Side-chain chemistry of a minibinder against dephospho-CoA kinase

The chosen site on dephospho-CoA kinase posed a problem of mixed chemistry. Its helices and loops set hydrophobic side chains among glycines, lysines and glutamates, so a binder had to cover nonpolar surface without stranding polar groups. The binder was a helical miniprotein of 70 residues. All structures and binding effects described here were computed, and none was measured.

Target sequence: MIIGITGKNAAGKGELAEHLKSKGFVYFSLSDALRDEATKQGLDHSRDVLIKLGTEIRGKFGNGILAVKINEKISKLQNKDIVVDSIRNPGEIEELRKNDGFILIGVHTDSKIRFERLLNRGRTGDSKTFEEFEEHEKKENNDEGSGQQLDKCMGLVDKIINSNGTIEEANDGLDLYLDSLENQ

Starting binder sequence: QEEDDKYRALMSESEQQSLEEYFEKLKNDPEMAEQFKDMTLDEFFKEYARFFYPGNFGSIAEADAYVASQ

In silico complex, binder last:
């Protein structure tokens, strides 16, 4: 089973990915190539740096390029359950759907809750208010070109998991969905 | 052309095959084809290898110098 995870920053993707890893899923992130490249350039791994670099890479090599790199790694793993994190562009989804039985999960959490999570973690970047956060996020996710297109990605998912509540509630929602697929 | 082969050699055969298939898809994609219509596969590999393989290249000249030193 190959599961992709998409969603906005602080929506709960990491917690769901950890849940799947605890069930034996092999973890990949499309951002691993970005972190490697940022390190080579002497750049930090901050969110804004990785978003800018991702836009550059997709602009040079097409919107699906990060997924092509991950599909090469997946092709070397036979009969494994796999989770792919950091899916941010419809071109990446298109390439990942070349894997038989690929399932795309969208993680949704209300923007105010996401801002509060980032504030509590000290990860709001330059955003000091909710309004600044919303404006910055809108610019990050403009749904065009080689940038992040998270709203379009959410429109392409097979299932939305709501993560407004507890981590346990979100994990249970994912488990219920996955169990329903196995009973087909 | 021979320099293009040196860039290509930085990648495994399976990676080269995957990128070939992907590049052909890009050239046929209605949204992407204009950007790639005049690009050859060797040019695509060269740009890919400069960006993802050895060194931090800020220009084509820097990447070419690196390959020449290999």
């Amino acid at each position: 089973m190959i599961i992709g995870i998409t969603g906005k920053n602080a929506a709960g993707k990491g917690e769901l990915a950890e849940h799947l890893k605890s069930k034996g899923f092999v973890y990949f992130s499309l951002s691993d190539a970005l972190r490697d490249e940022a390190t080579k350039q002497g750049l930090d791994h901050s969110r804004d740096v990785l978003i800018k670099l991702g836009t550059e890479i997709r602009g040079k090599f097409g919107n699906g390029i990060l997924a092509v790199k991950i599909n090469e790694k997946i092709s070397k793993l036979q009969n494994k359950d796999i989770v792919v994190d950091s899916i941010r562009n419809p071109g990446e989804i298109e390439e990942l759907r070349k894997n038989d039985g690929f399932i795309l999960i969208g993680v949704h959490t209300d923007s105010k809750i996401r801002f509060e999570r980032l504030l509590n973690r000290g990860r709001t970047g330059d955003s000091k208010t909710f309004e600044e956060f919303e404006e910055h996020e809108k610019k990050e996710n403009n749904d065009e070109g080689s940038g992040q297109q998270l709203d379009k990605c959410m429109g392409l998912v097979d299932k939305i998991i709501n993560s407004n509540g507890t981590i346990e509630e979100a994990n249970d929602g994912l488990d219920l969905y996955l169990d329903s697929l196995e009973n087909q | 052309q021979e320099e293009d082969d040196k860039y290509r050699a930085l990648m495994s055969e399976s990676e080269q095959q995957s990128l070939e298939e992907y590049f052909e898809k890009l050239k046929n994609d209605p949204e992407m084809a204009e950007q790639f219509k005049d690009m050859t596969l060797d040019e695509f590999f060269k740009e890919y290898a400069r960006f993802f393989y050895p060194g931090n290249f800020g220009s084509i000249a820097e990447a070419d110098a690196y390959v020449a030193s290999q």

Each design was compared with the parent sequence, meaning the best binder up to that point. Substitutions always refer to the binder.

Introduced together, Y22D, E47M and Y48F were a large setback for predicted binding. In the parent's second helix, Tyr22 had hydrogen-bonded to the target backbone at Phe61, Gly62, Gly64 and Ile65, with its ring against Ile65 and Val68. In the fourth helix, Glu47 and Tyr48 had rested on target Phe61, and Tyr48 had hydrogen-bonded to Lys69. The design gave no reliable pose, although a short, charged aspartate seemed a poor substitute for the ring.

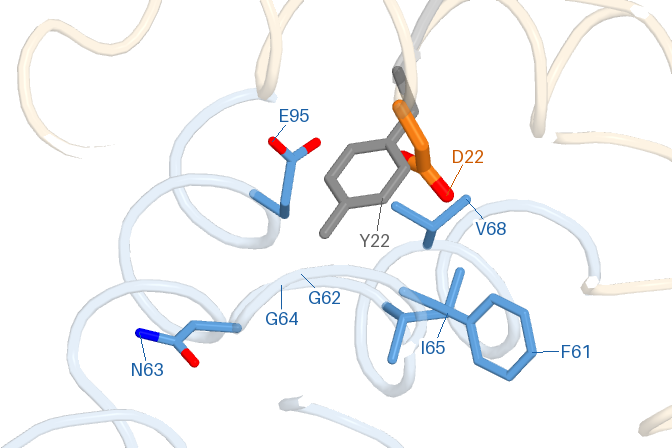
Y22D overlaid on the parent's pose near target Phe61, Gly62 and Ile65, with the old side chain gray, the new one orange and target residues blue. These views use one predicted model apiece and draw its polar contacts as dashes; the discussion ignores those that don't recur across predictions.

Predicted affinity with L19K, Y22L and F51I was severely compromised, and again no dependable pose emerged. Binder Leu19 had only grazed the target, but Phe51, in the fourth helix, had lain against target Glu37, Ile57, Lys60 and Phe61. Leucine and isoleucine kept hydrophobic character while giving up flat aromatic faces and, at position 22, a hydroxyl.

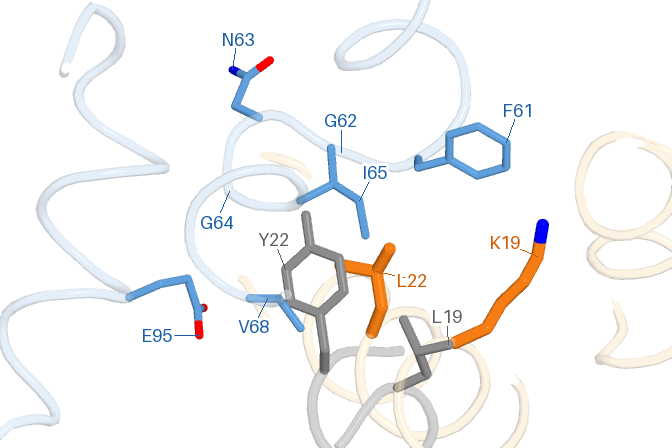
Y22L and L19K overlaid on the parent's pose near target Gly62, Ile65 and Val68.

S18T with F52I was predicted to render the binder less potent than the parent. Thr18 touched target Glu72 without the serine's hydrogen bond. Binder Phe52 had covered target Ile57, Phe61 and Lys69 and made a backbone hydrogen bond to Lys40, whereas the shorter, branched Ile52 met only Glu37. Either loss could have mattered.

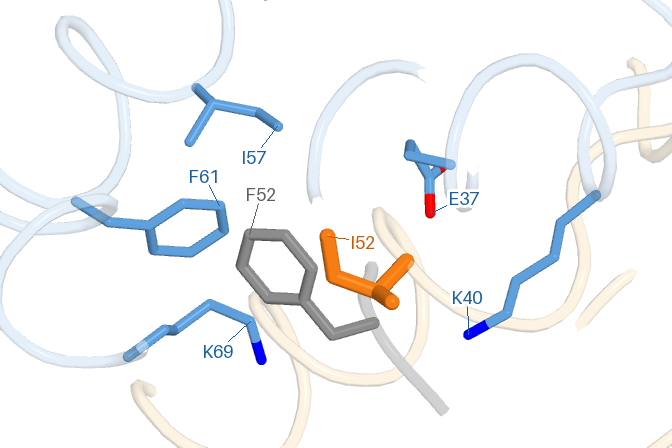
F52I with target Glu37, Lys40, Ile57, Phe61 and Lys69.

Against the target, the M32R and F45L design performed better than the parent in the predictions. Met32, in a binder loop, had scarcely reached target Gly62. Arg32 lay along Gly59 and Gly62 and hydrogen-bonded to Asn63 and the backbone of Arg58 and Gly59, a natural role for a long side chain rich in donors. Position 45 made no lasting contact either way, so arginine was the likelier contributor. This design became the parent sequence.

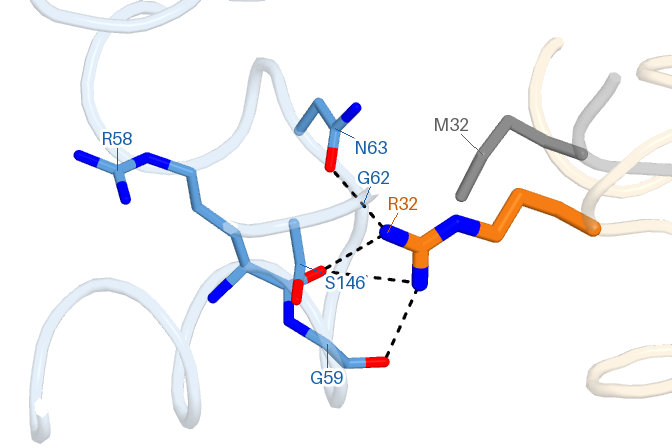
M32R with target Arg58, Gly59, Gly62 and Asn63.

With L26F, F44I and F52W, computed affinity decreased sharply. Binder Phe26 gained packing on target Phe61 and Gly62, and Trp52 reached Ala33 and Leu66. However, positions 44 and 52 both stopped packing on target Phe61, and binder Arg32 traded its backbone hydrogen bonds for a salt bridge to target Glu94. The larger rings may have disturbed the existing fit.

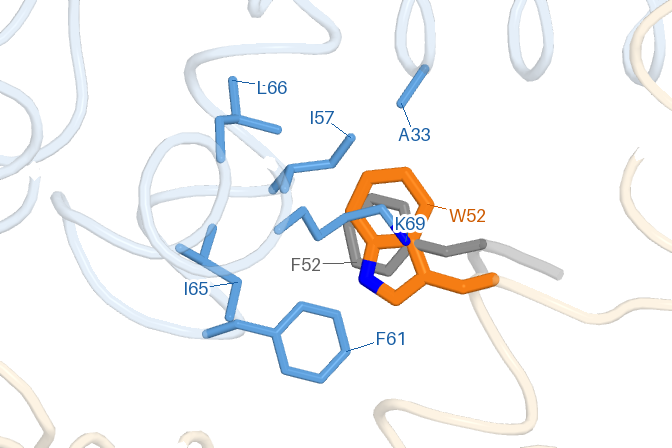
F52W with target Ala33, Ile57, Phe61, Leu66 and Lys69.

When it came to Y22K and Y48F, predicted binding got much worse, with no credible pose. Binder Tyr22 had gripped the target backbone around Gly62, and Tyr48 had leaned on Ile65. Lysine could donate hydrogen bonds, but probably could not mimic a hydroxyl held in place by a rigid ring.

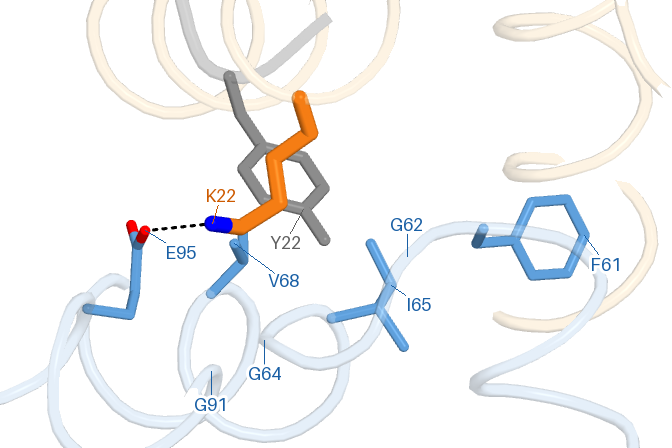
Y22K with target Gly62, Gly64, Ile65 and Glu95.

Introduced into the parent, S14N and R32K were a setback for modelled binding. Asn14, in the second helix, lost the serine's hydrogen bond to target Glu72. Lys32 kept the bond to target Asn63 but not those to the Arg58 and Gly59 backbone, suggesting that positive charge alone did not replace arginine's broad guanidinium group.

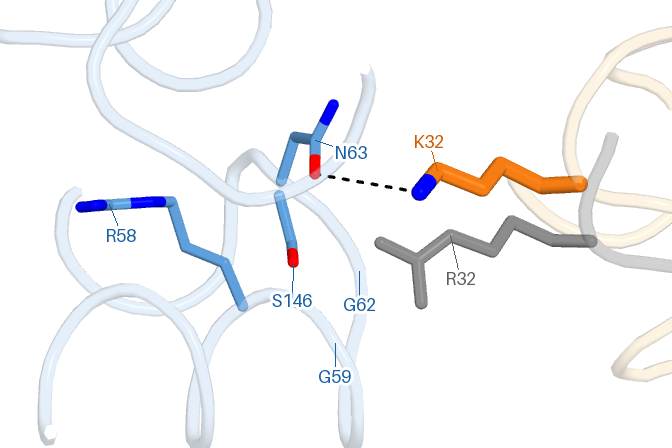
R32K with target Arg58, Gly59, Gly62 and Asn63.

Expected affinity with S14A, E47V and F51N was compromised. Ala14 had no hydroxyl to offer target Glu72, while Val47 still touched Phe61. The small, polar Asn51 also kept contact with target Phe61 but no longer covered Glu37, Ile57 or Lys60.

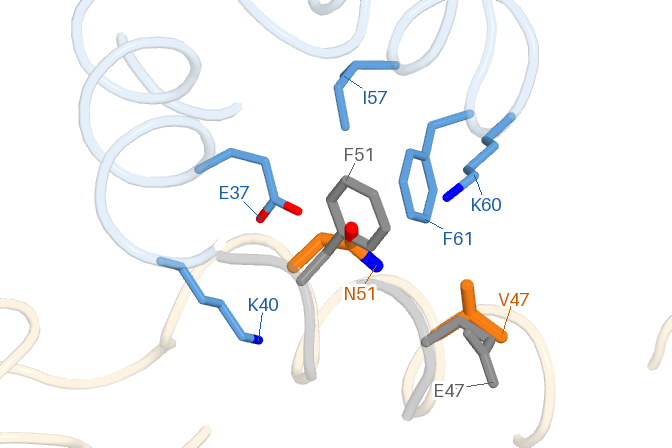
F51N and E47V with target Glu37, Ile57, Lys60 and Phe61.

P54E and A63L were predicted to make the binder more potent. Binder Pro54 had barely brushed target Lys40, and neither Glu54 nor Leu63, in the fourth and fifth helices, made a persistent target contact. The contacts did not explain the gain, though an effect on the binder's own helices was possible. Both substitutions were carried forward.

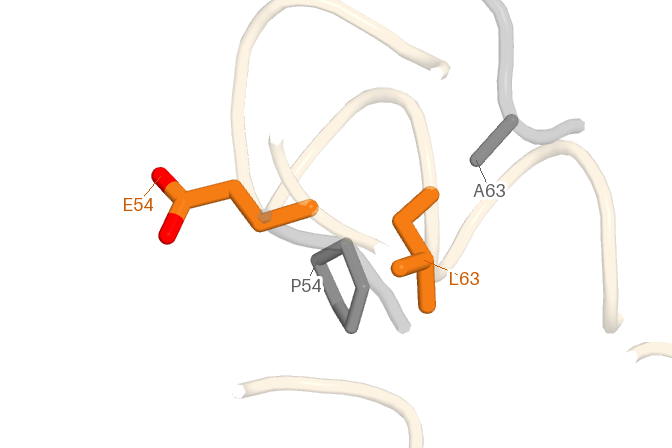
P54E and A63L, with the old binder overlaid on the new pose and no target residue near enough to draw.

The design carrying Q1N, D42N and A61E outperformed the parent in the predictions. These binder positions, at the N-terminus and in the fourth and fifth helices, had no sustained target contact before or after, leaving the gain unexplained. This became the parent sequence.

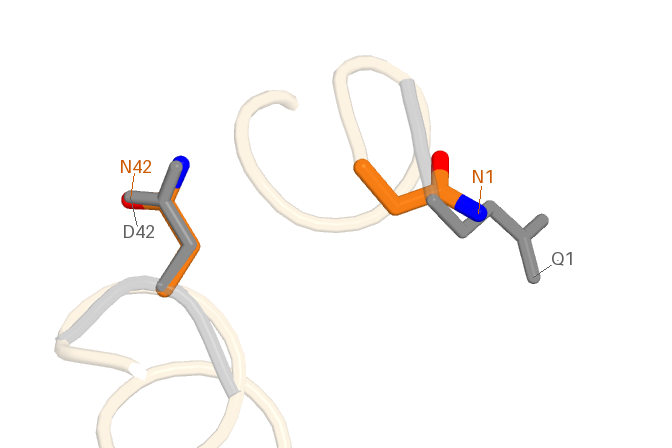
Q1N and D42N, with no target residue near enough to draw.

With F51M and F52Q, predicted affinity decreased. Met51 still packed on target Ile57 and Phe61 but left Glu37 and Lys60. Gln52 gave up the ring's packing and hydrogen-bonded to target Lys69, while binder Tyr48 lost its own bond to that lysine. A new salt bridge from binder Glu47 to target Lys60 apparently did not compensate.

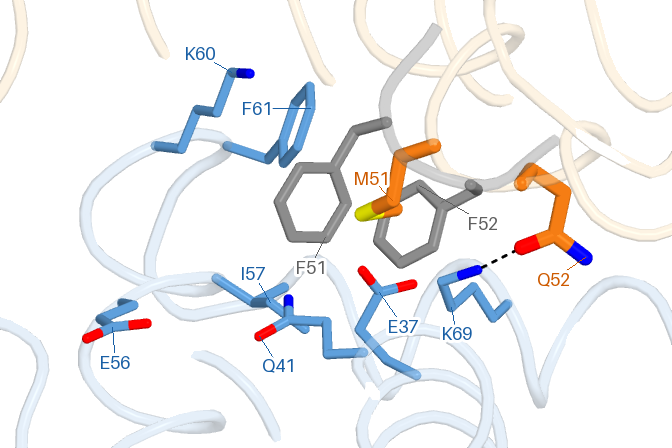
F51M and F52Q with target Glu37, Ile57, Lys60, Phe61 and Lys69.

As for L26V and E47P, modelled binding got far worse. Binder Leu26 and Glu47 had both lightly touched target Phe61; Val26 withdrew, while Pro47 packed against it. Binder Tyr48 lost its bond to target Lys69, and Phe51 its contact with Lys60. Proline lacks a backbone NH and may have distorted the helix carrying both rings.

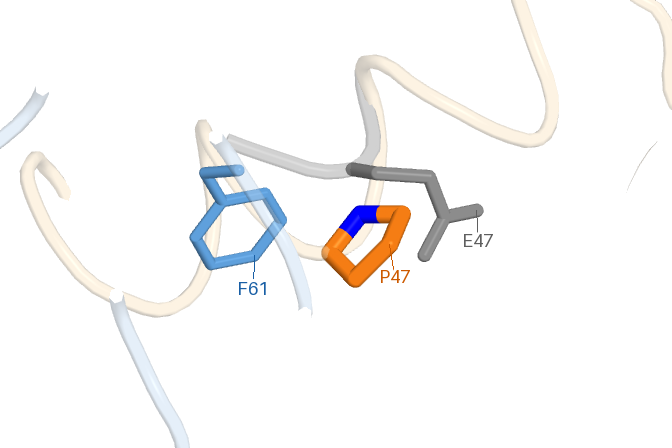
E47P beside target Phe61.

Together, E15Y, Y22T and Q35T were a major setback for predicted binding. Tyr15 gained packing on target Val68 and Glu72, but Thr22 hardly reached the target, its hydroxyl presumably on too short a side chain. In the third helix, Thr35 lost the glutamine's hydrogen bond to the target Gly59 backbone. The links from binder Ser18 to target Glu72 and binder Lys25 to target Glu94 also disappeared.

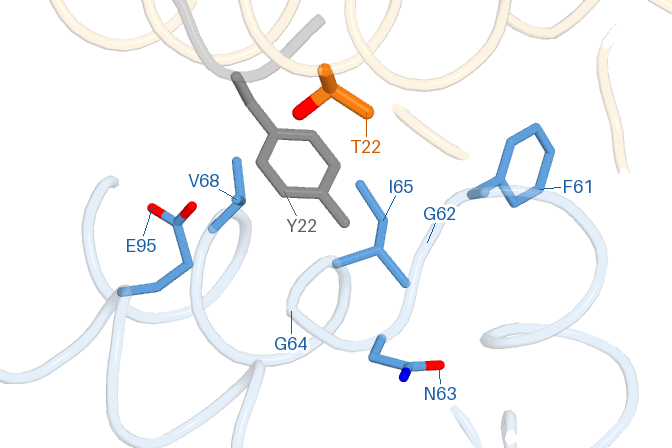
Y22T with target Phe61, Gly62, Ile65 and Val68.

Computed affinity with F51I and G55Q was badly compromised. Ile51 retained only target Phe61 among the ring's packing partners, and took up a backbone hydrogen bond to Lys40 as binder Phe52 lost one. Gln55, like the glycine, merely skimmed the target. Binder Ser18 also let go of target Glu72, so the damage may have extended beyond local packing.

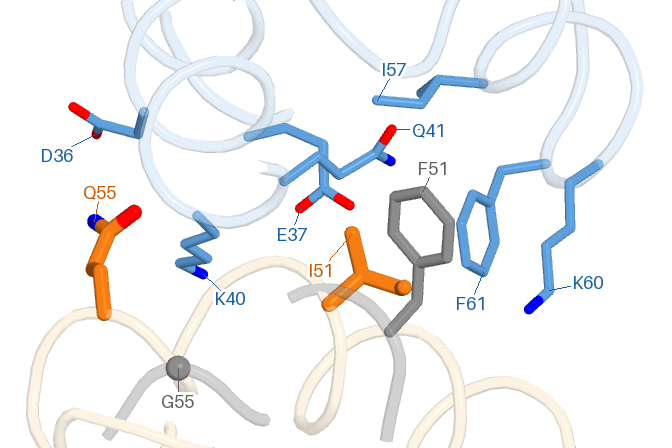
F51I and G55Q with target Asp36, Lys40, Ile57 and Phe61.

Q35K, Y48F and F51Y were predicted to leave the binder much less potent. The pose shifted, and none of the three new side chains held a target contact. Binder Ser18 lost its bond to target Glu72, and Arg32 its backbone bonds. Even a hydroxyl added at position 51 may have been unwelcome, but its effect could not be separated from the others.

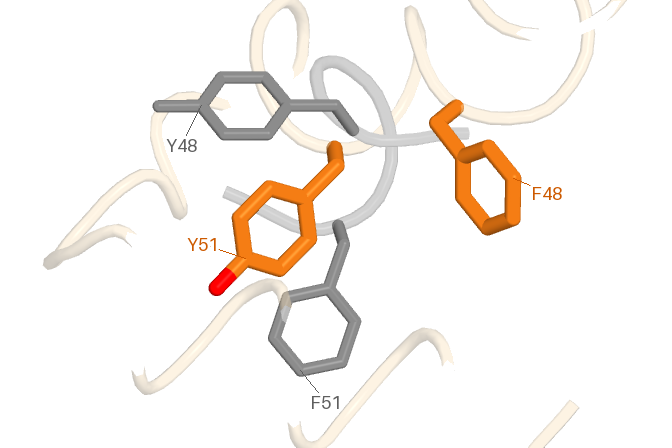
F51Y and Y48F, with the old binder overlaid on the new pose and no target residue near enough to draw.

The S12R, E15R and F36Y design performed far worse than the parent in the predictions. Neither arginine paired with nearby target Glu72, and binder Ser14 and Ser18 both lost their bonds to it. In the third helix, Tyr36 exchanged packing on target Phe61 for a hydrogen bond to the Lys60 backbone. Complementary charge and a new polar bond seemed insufficient to offset these losses.

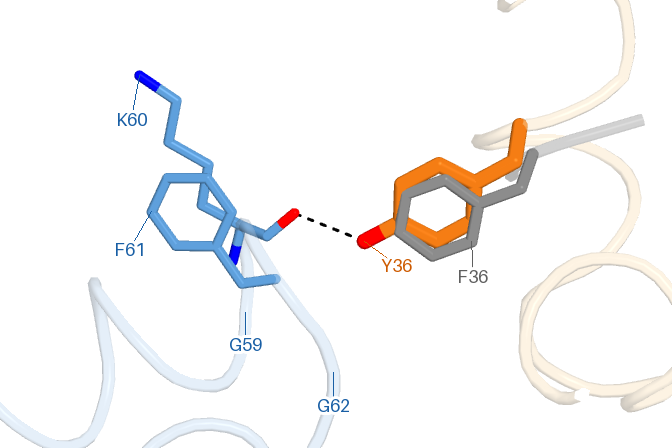
F36Y with target Gly59, Lys60, Phe61 and Gly62.

With Q35A and Y48F, expected affinity fell steeply. Ala35 could not bond to the target Gly59 backbone. Phe48 packed on target Phe61 and Ile65 but lacked the hydroxyl that had bonded to Lys69, and binder Arg32 slipped off target Gly62. Since the ring stayed in contact, the missing polar groups were a plausible cause.

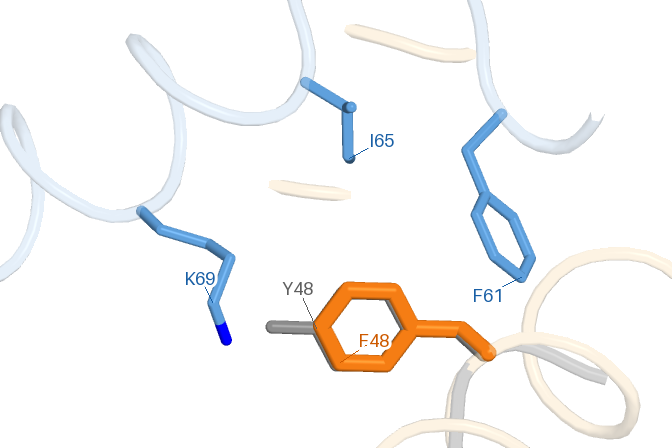
Y48F with target Phe61, Ile65 and Lys69.

For E15K and Y22L, predicted binding got much worse, and no trustworthy pose was found. Binder Glu15 had been only marginally in touch with target Glu72, so the loss of Tyr22's ring and backbone hydrogen bonds was the likelier explanation.

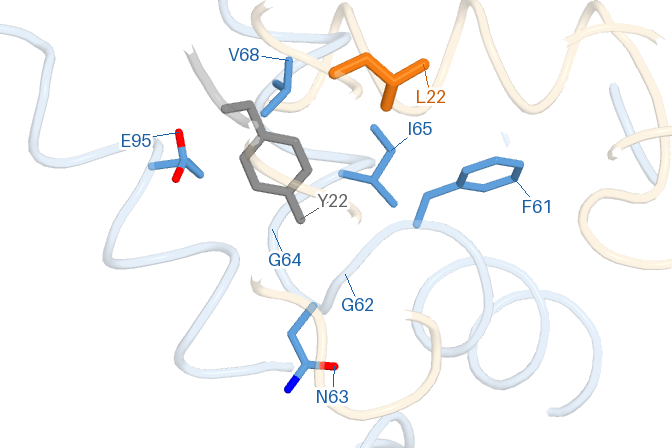
Y22L overlaid on the parent's pose near target Gly62, Gly64, Ile65 and Val68.

The best design overall combined Q1N, M32R, D42N, F45L, P54E, A61E and A63L. Its modelled interface was confident, and it was predicted to bind far better than the starting binder.

Final binder sequence: NEEDDKYRALMSESEQQSLEEYFEKLKNDPERAEQFKDMTLNEFLKEYARFFYEGNFGSIEELDAYVASQ

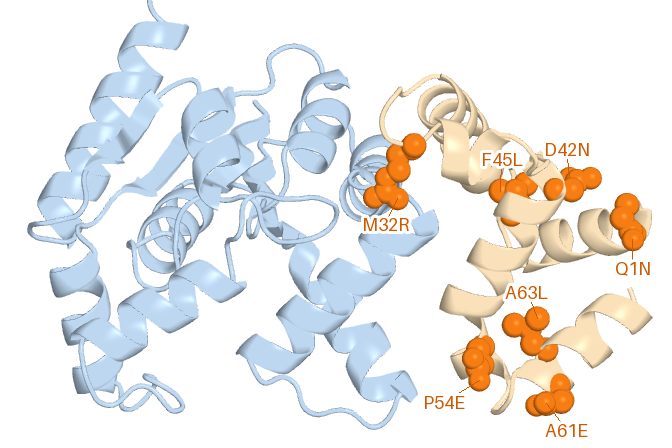
The whole final complex, with the target pale blue, the binder pale orange and side chains that differ from the start as orange spheres.

The predictions favored a binder that surrounded target Phe61 and Ile57 with aromatic rings and supplied hydrogen-bond donors to the backbone from Arg58 to Ile65. On the binder, this meant phenylalanines at 36, 44, 51 and 52 for packing, with Tyr22, Arg32 and Gln35 reaching that backbone. At the edges, Tyr48 bonded to target Lys69, the small hydroxyls of Ser14 and Ser18 met target Glu72, and Lys25 paired with target Glu94 and Glu95.

The predictions disfavored every design that replaced binder Tyr22, Gln35, Tyr48, Phe51 or Phe52, even conservatively. They also argued against lysine in place of Arg32, proline at 47, and arginines at 12 and 15. Because substitutions always came in groups, these preferences remained inferences from recurring patterns and contacts.